Antibody Fv design against Klebsiella pneumoniae SecD

The target is preprotein translocase subunit SecD from Klebsiella pneumoniae.

Target sequence, possibly a single domain: MEVDMDTALGKLQEQNIDSLRSELRDKGIPYATVRKEDNYGLSIVFRDSAARDQAISYLSPRHRDLVISSQGDNSLKAVMTDERLKEAREYAGSAEH

Starting Fv, with each chain numbered sequentially: VH: EVQLQQSGAELVRPGALVKLSCKASGFTIKYSDIHWVKQRPEQGLELIGWIKAGNGKIIYDPKFQDKASITADTSSNTAYLQLSSLTSEDTAVYYCAREQDNALFYWGQGTTLTVSS VL: DIKMTQSPSSMSASLGESVTITCKASRDISKFLSWYQQKPWKSPKTLIYYADILNDGVPSRFSGSGSGQDYSLTISSLESDDTATYYCLQLESKPYTFGSGTKLELK

Here is the predicted structure of the unmutated complex.
């Protein structure tokens, strides 16, 4: 149960990373890199705080399952909401039947 | 560990068709952009084209649009490059590469194609 | 398509010297540029991405700079291991395009 849980959440993390990469590129908001973070979260490093703030404003309404906030000078952090994490864990458990 | 394992060397005749493979491990190509790159002997790198494996979107460099066909099979985690109407100009090493974070960070080992009469 | 003009095509330099390789894009690529090192018989390796970010495991004597259309790779304190061919790649728009390469040899 817990072994397949880590795999399922890891795939969700990768999906979120790929989605945010694609949306930033499509919108033309420059970013430097995307990093994996603890608890299946991610962070994105920007050149400056203006690009970071633009990204938060653009991405937040598109990703209600993510809490997207400022991190440091030029980064944002995105983590799944507690509700989304609970939902993902319940799905992984029921899929084992 | 992320790896791209390419198919073995090919020796083919002019006019033939060849299909090269690039199998991914350590990641799922469904969520990835895969590029194909050509390098003729003692020459530079040329980008052939790109595929977004999950939706099948493809963009070719115009130079290769009538030469190359790029495909992917997400169930086997493998990308393919097909080259048609082979000539001596197609003799080269062919690389596959995974795009990540504004670079081609992961490269296959290359497949040597020799077109000889 | 975006044309990348890379120079010089080749160069020789001595151990410990500093060298700079340049790439000019035919239009603004907004720092969507990466640098690669390729040794004979080997796949290319990423040195620098997003114009100026050093890839993990790459020595700090490598650095990148630039914006707009004009970009450079600097290698300080050259070592024998730096004998290679270097390429830039623009990733602003598909199809992505490589520079023609710079062959670096040590005297």
């Amino acid at each position: 149960m817990e072994v397949d849980m880590d795999t399922a959440l890891g795939k969700l993390q990768e999906q979120n990373i790929d989605s945010l990469r694609s949306e930033l590129r499509d919108k033309g908001i420059p970013y430097a890199t995307v990093r994996k973070e603890d608890n299946y979260g991610l962070s994105i490093v920007f050149r400056d705080s203006a690009a970071r703030d633009q990204a938060i404003s653009y991405l937040s309404p598109r990703h209600r399952d993510l809490v997207i906030s400022s991190q440091g000078d030029n980064s944002l952090k995105a983590v799944m909401t507690d509700e989304r994490l609970k939902e993902a864990r319940e799905y992984a458990g029921s899929a084992e039947h | 560990e992320v790896q791209l394992q390419q198919s073995g060397a090919e020796l083919v005749r002019p006019g033939a068709l060849v299909k090269l493979s690039c199998k991914a491990s350590g990641f799922t190509i469904k969520y990835s952009d895969i590029h194909w790159v050509k390098q003729r002997p003692e020459q530079g790198l040329e980008l052939i084209g790109w595929i977004k494996a999950g939706n099948g979107k493809i963009i070719y460099d115009p130079k290769f649009q009538d030469k190359a066909s790029i495909t992917a099979d997400t169930s086997s985690n493998t990308a393919y490059l097909q080259l048609s109407s082979l000539t001596s100009e197609d003799t080269a090493v062919y690389y596959c590469a995974r795009e990540q974070d504004n670079a081609l960070f992961y490269w296959g080992q290359g497949t040597t194609l020799t077109v000889s009469s | 398509d975006i044309k990348m003009t890379q120079s010089p095509s080749s160069m020789s330099a001595s151990l410990g010297e500093s060298v700079t390789i340049t790439c000019k894009a035919s239009r603004d690529i907004s720092k969507f540029l990466s640098w690669y090192q390729q040794k004979p018989w080997k796949s290319p390796k990423t040195l620098i991405y997003y114009a100026d970010i050093l890839n993990d495991g790459v020595p700090s004597r490598f650095s990148g700079s630039g914006s707009g259309q004009d970009y450079s790779l600097t290698i300080s304190s050259l070592e024998s291991d730096d004998t290679a061919t270097y390429y830039c790649l623009q990733l602003e728009s598909k199809p992505y395009t490589f520079g023609s390469g710079t062959k670096l040899e040590l005297k």

All structures and outcomes here are computed predictions, and none has been tested at the bench.

1. Light-chain F32Y, in CDR-L1, ranks higher than the start and becomes the current lead. The starting Fv has no reliable placement on the target. In the mutant, the tyrosine lies against target Arg25 and Pro30 and hydrogen-bonds to the backbone of target Tyr31. The swap adds only a hydroxyl, so that bond probably helps fix the antibody in place.

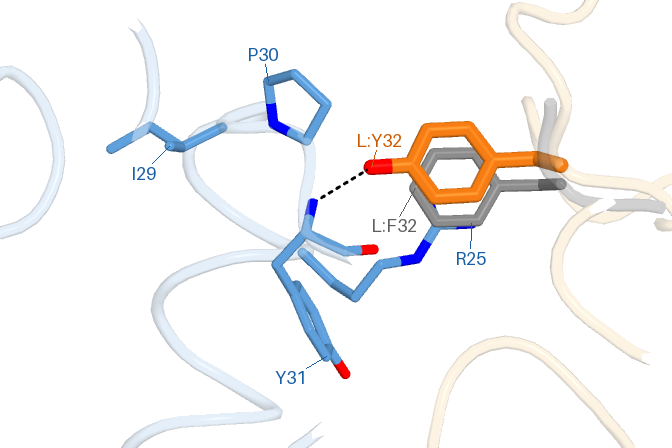
Light-chain F32Y is shown with the old side chain in gray, the new one in orange, and target Arg25, Ile29, Pro30 and Tyr31 in blue. Dashes in these pictures mark polar contacts in a single prediction; the text follows the consensus of the predictions, so the two can differ.

2. With heavy-chain D33E in CDR-H1 and light-chain S93T in CDR-L3, the mutant ranks far lower than the current lead. Both swaps are conservative and neither original residue holds a steady contact, yet the complex loses its defined arrangement. The contacts do not explain why.

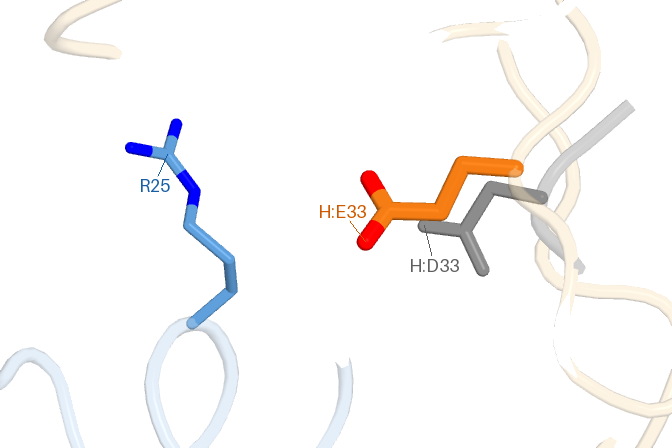
Heavy-chain D33E is shown with target Arg25.

3. Heavy-chain S32V, K52R and G54K together rank lower, and the docking becomes uncertain. In the current lead, heavy-chain Lys52 of CDR-H2 hydrogen-bonds to target Ser22 and forms a salt bridge with target Asp26. Heavy-chain Ser32 only grazes target Asp18, and heavy-chain Gly54 has no lasting contact. Added bulk may disturb these loops, but no swap is isolated.

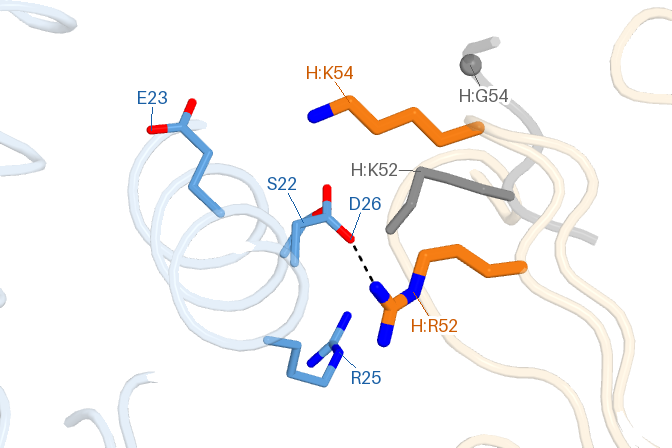
Heavy-chain K52R and G54K appear with target Ser22, Glu23, Arg25 and Asp26.

4. Pairing heavy-chain D101N with light-chain Y32K gives a mutant that ranks far lower and cannot be placed reliably. Heavy-chain Asp101, in CDR-H3, forms a salt bridge with target Arg21 and hydrogen-bonds to target Thr33 and the backbone of target Val34. Asparagine lacks the charge for that bridge, while lysine removes the ring resting on target Pro30. Either loss could account for the drop.

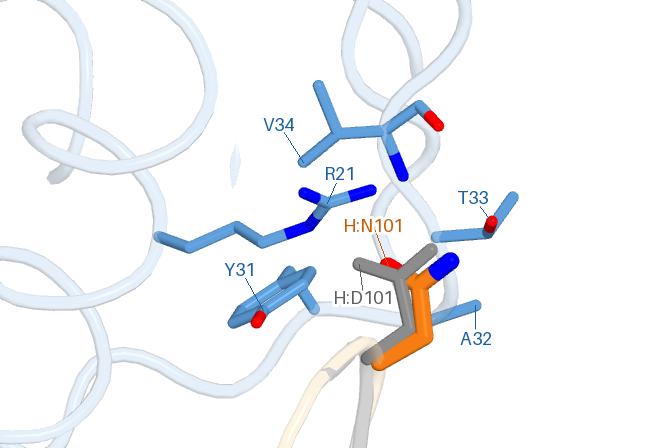
Heavy-chain D101N is overlaid on the earlier pose, with target Arg21, Thr33 and Val34.

5. Heavy-chain T28S plus light-chain Y50F ranks far lower, with no clear docking. Heavy-chain Thr28 of CDR-H1 only brushes target Gln15 and Asp18, and light-chain Tyr50 of CDR-L2 rests on target Ala32. Phenylalanine keeps the ring, so these contacts leave so large a fall unexplained.

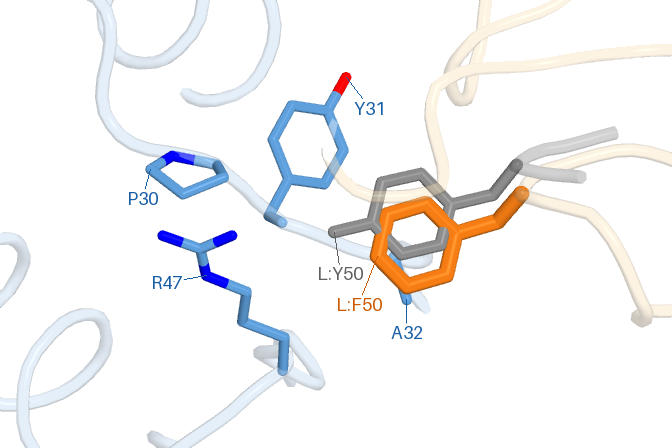
Light-chain Y50F is drawn with target Pro30, Tyr31, Ala32 and Arg47.

6. On its own, light-chain L91F in CDR-L3 ranks far lower. The leucine hydrogen-bonds to target Arg25 through its backbone, whereas the mutant has no dependable position. Phenylalanine offers the same backbone atoms, so its larger ring may shift the loop in this sequence background.

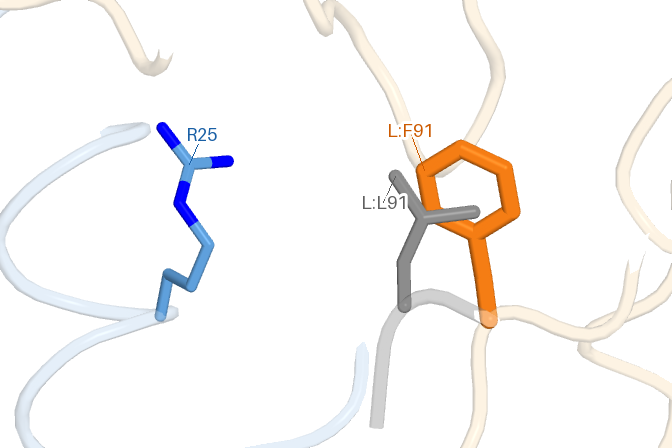
Light-chain L91F appears with target Arg25.

7. The mutant combining heavy-chain K52R with light-chain I53Y and L91F ranks higher and becomes the current lead. In CDR-L2, light-chain Tyr53 covers target Ala32 and Thr33, where isoleucine only skims the alanine. Heavy-chain Arg52 keeps the salt bridge to target Asp26 and bonds to the backbone of target Ser22, despite nearing the positive charge of target Arg25. Light-chain Phe91 loses the backbone bond and just reaches target Arg25. Fuller packing on the target's strand plausibly helps. Since L91F alone ranks far lower, its effect evidently depends on the accompanying swaps.

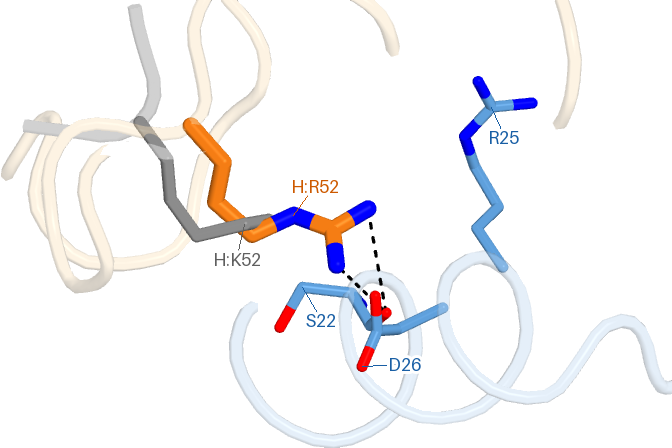
Heavy-chain K52R is shown with target Ser22, Arg25 and Asp26.

8. Heavy-chain S32V and N55R with light-chain E92Y rank lower. Heavy-chain Arg55, in CDR-H2, gains a salt bridge with target Asp26, heavy-chain Val32 presses on target Asp18, and light-chain Phe91 gains a backbone bond to target Arg25. Light-chain position 92 stays unengaged, while heavy-chain Tyr31 loses its packing against target Ser19. The contacts do not clearly explain the drop, and they show that a new salt bridge need not improve a design.

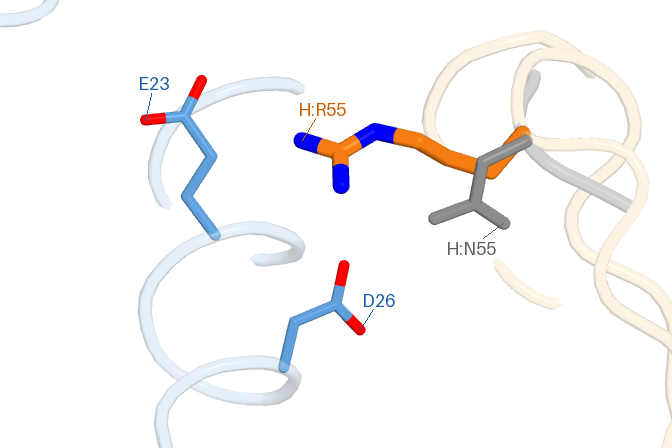
Heavy-chain N55R is drawn with target Glu23 and Asp26.

9. Carrying heavy-chain D101R and light-chain Y50Q, this mutant ranks far lower and finds no settled orientation. Arginine puts a positive charge where aspartate pairs with target Arg21, and glutamine removes the ring over target Ala32. Repulsion and lost packing are both plausible causes.

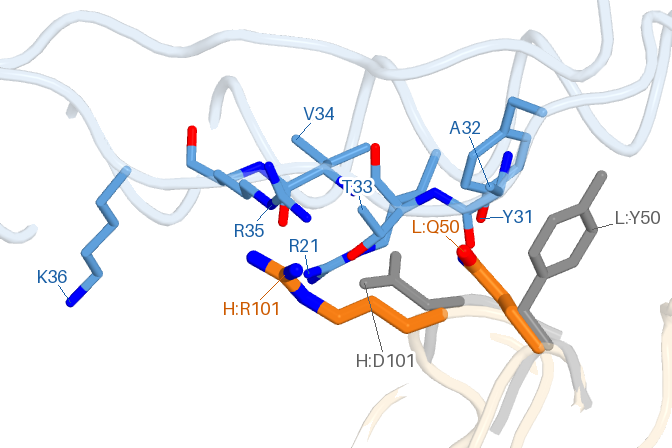
Heavy-chain D101R and light-chain Y50Q are overlaid on the earlier pose, with target Arg21, Ala32, Thr33 and Val34.

10. Heavy-chain W50G, Q100T and D101K rank far lower as a set, leaving the placement unresolved. In the current lead, heavy-chain Gln100 leans on target Arg21 while heavy-chain Asp101 pairs with its charge. Threonine is shorter, and lysine would likely repel the arginine. Heavy-chain Trp50 has no steady target contact, although replacing it with glycine could weaken support for the loops.

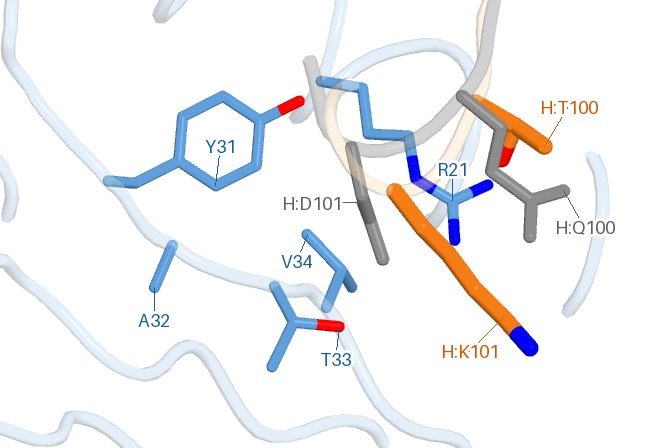
Heavy-chain D101K and Q100T are overlaid on the earlier pose, with target Arg21, Tyr31, Thr33 and Val34.

11. With heavy-chain G26D and Y31S in CDR-H1 and light-chain Y32H, the design ranks far lower. Heavy-chain Tyr31 lies across target Asp18 and Ser19, whereas serine only skims target Asp18 and Arg25. Light-chain His32 loses the bond to the backbone of target Tyr31 and scarcely reaches target Pro30. Heavy-chain position 26 gives up a faint contact with target Glu14, and heavy-chain Arg52 stops resting on target Ser22. New contacts elsewhere with target Tyr31 and Thr33 apparently cannot offset these losses.

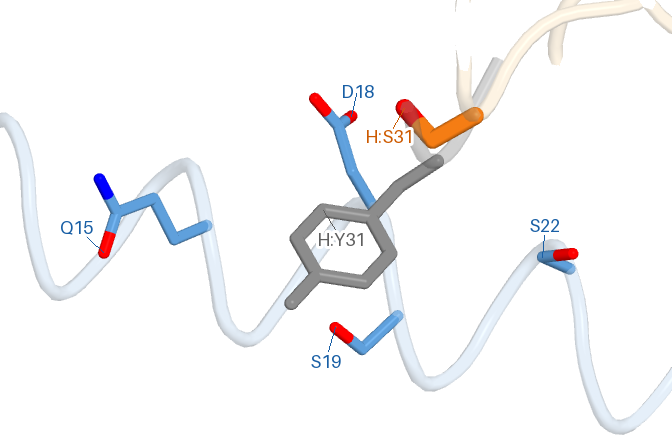
Heavy-chain Y31S appears with target Gln15, Asp18, Ser19 and Ser22.

12. Heavy-chain E99S with light-chain S30G ranks higher, and both swaps join the current lead. In CDR-L1, a glancing serine contact becomes a hydrogen bond from the glycine backbone to target Arg47, perhaps allowed by greater flexibility. In CDR-H3, serine gives up the glutamate's salt bridge with target Arg25, but heavy-chain Asn102 now lies against that arginine. The backbone of heavy-chain Tyr31 also bonds to target Ser22, and heavy-chain Asp101 meets target Tyr31. The rearrangement seems to outweigh the lost bridge.

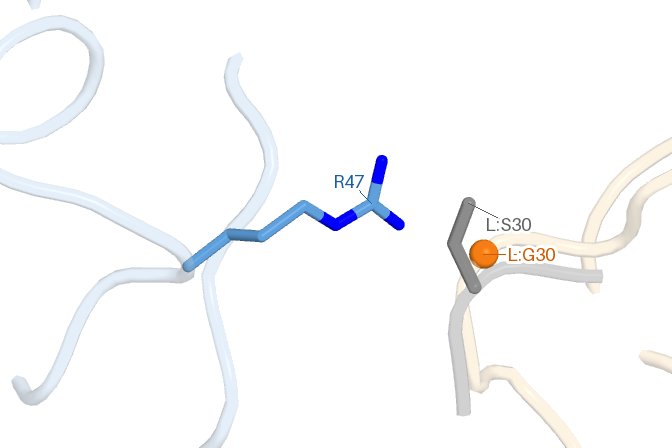
Light-chain S30G is shown with target Arg47.

13. The pair heavy-chain D101S and light-chain Y32D ranks far lower, with no trustworthy docking. Serine cannot supply the salt bridge to target Arg21, and aspartate lacks the ring and reach that tyrosine uses at target Pro30 and Tyr31. Either swap could be responsible.

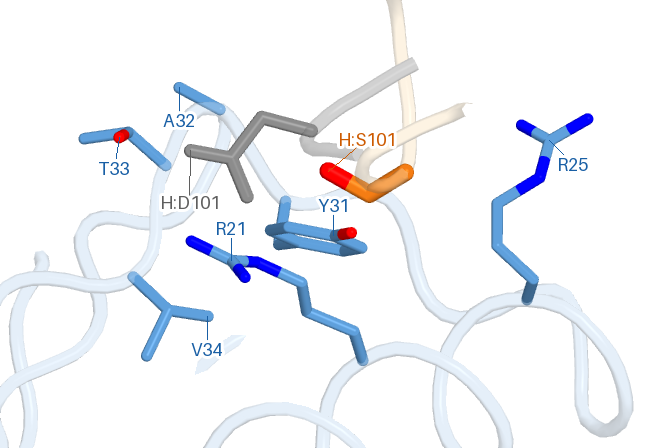
Heavy-chain D101S is overlaid on the earlier pose, with target Arg21, Tyr31, Thr33 and Val34.

14. When heavy-chain R52K accompanies heavy-chain D101N, the mutant ranks far lower and its position is uncertain. Lysine can pair with target Asp26 as arginine does, as mutant 1 shows. The lost charge opposite target Arg21 is therefore the likelier cause, though it is not tested alone.

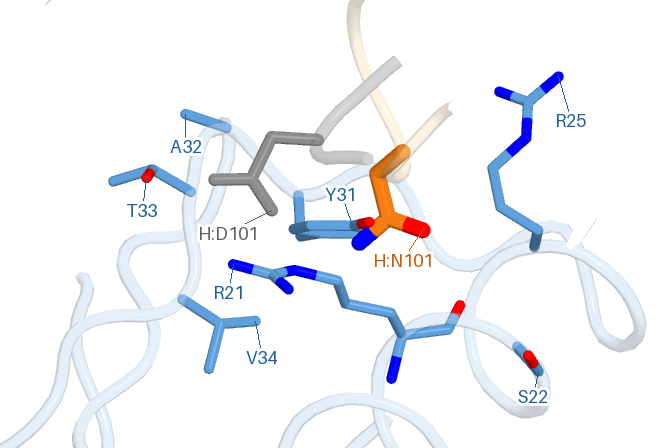
Heavy-chain D101N is overlaid on the earlier pose, with target Arg21, Arg25, Thr33 and Val34.

15. Heavy-chain Y31L and R98K rank higher and are carried forward. Heavy-chain Leu31 settles against target Gln15 instead of Asp18 and keeps the backbone bond to target Ser22. Heavy-chain Ser32 now hydrogen-bonds to target Asp18, possibly because leucine leaves more room. In CDR-H3, heavy-chain Lys98 retains both the salt bridge to target Asp18 and the proximity to positively charged target Arg21. Heavy-chain Asp101 shifts its packing from target Tyr31 to Arg21, and heavy-chain Asn102 no longer rests on target Arg25. Neither swap can be credited alone.

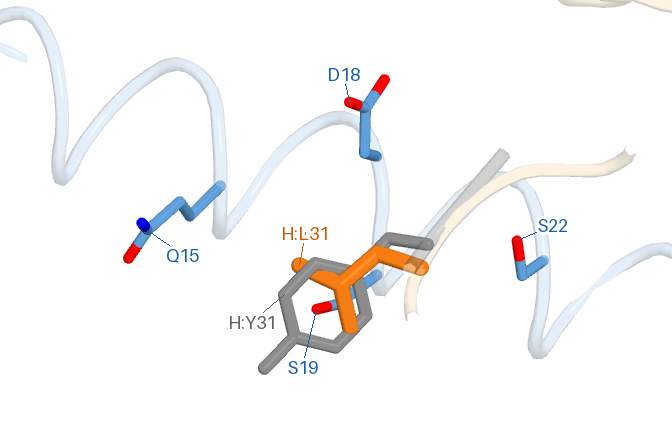
Heavy-chain Y31L is drawn with target Gln15, Asp18, Ser19 and Ser22.

16. Combining heavy-chain R52H and light-chain Y50L yields a mutant that ranks far lower and lacks a well-defined placement. Histidine is shorter than arginine and mostly neutral, so it probably cannot maintain the salt bridge to target Asp26. Leucine also removes the flat ring over target Ala32.

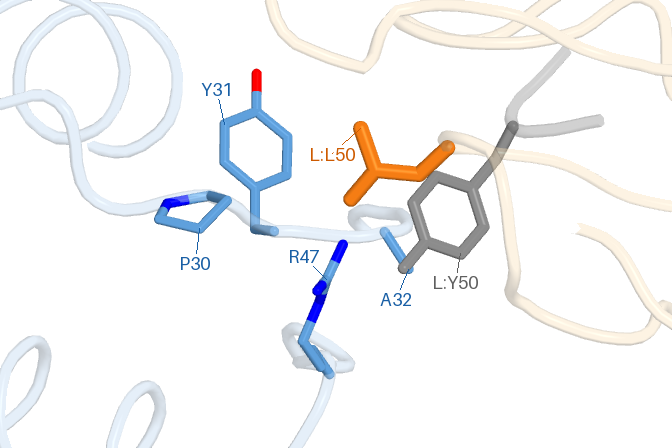
Light-chain Y50L appears with target Pro30, Tyr31, Ala32 and Arg47.

Mutant 15 is the best overall, ranking far higher than the start with a confidently predicted interface. It carries heavy-chain Y31L, K52R, R98K and E99S and light-chain S30G, F32Y, I53Y and L91F.

Final Fv: VH: EVQLQQSGAELVRPGALVKLSCKASGFTIKLSDIHWVKQRPEQGLELIGWIRAGNGKIIYDPKFQDKASITADTSSNTAYLQLSSLTSEDTAVYYCAKSQDNALFYWGQGTTLTVSS VL: DIKMTQSPSSMSASLGESVTITCKASRDIGKYLSWYQQKPWKSPKTLIYYADYLNDGVPSRFSGSGSGQDYSLTISSLESDDTATYYCLQFESKPYTFGSGTKLELK

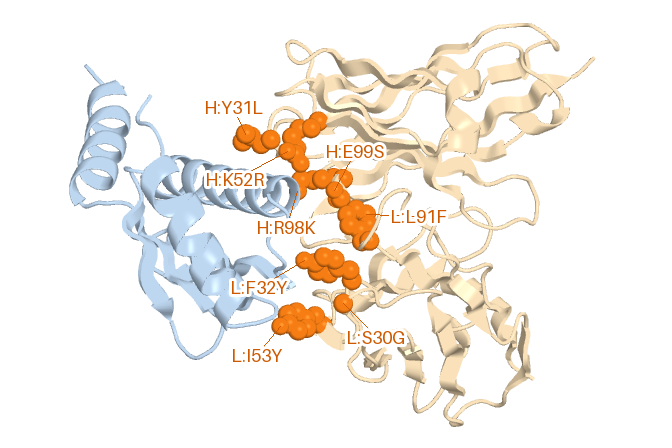
The whole final complex shows the target in pale blue and the binder in pale orange, with side chains that differ from the start as orange spheres.

Along the target's helix, the predictions favor complementary charges. Heavy-chain Asp101 pairs with target Arg21 while bonding to target Thr33 and Val34 on the strand. Positive heavy-chain Arg52 and Lys57 meet target Asp26, and heavy-chain Lys98 meets target Asp18. Polar heavy-chain Ser32, Gln100 and Asn102 bond to target Asp18, Arg21 and Arg25, respectively, and heavy-chain Leu31 provides nonpolar packing at target Gln15.

Over the target's loop and strand, the predictions favor light-chain tyrosines, which can both pack and hydrogen-bond. Light-chain Tyr32, at target Pro30 and Tyr31, is the only gain traced to a single swap. Light-chain Tyr49, Tyr50 and Tyr53 cover target Ala32 and Thr33. Light-chain Phe91 and Tyr96 hold target Arg25, while the backbone of light-chain Gly30 and acidic light-chain Glu92 engage target Arg47.

The predictions argue against neutralizing or reversing the charge of heavy-chain Asp101, or replacing light-chain Tyr32 or Tyr50. Every such mutant ranks far lower, although each carries more than one swap. They also caution against assuming that a conservative swap is harmless, or that a swap behaves the same way in every background.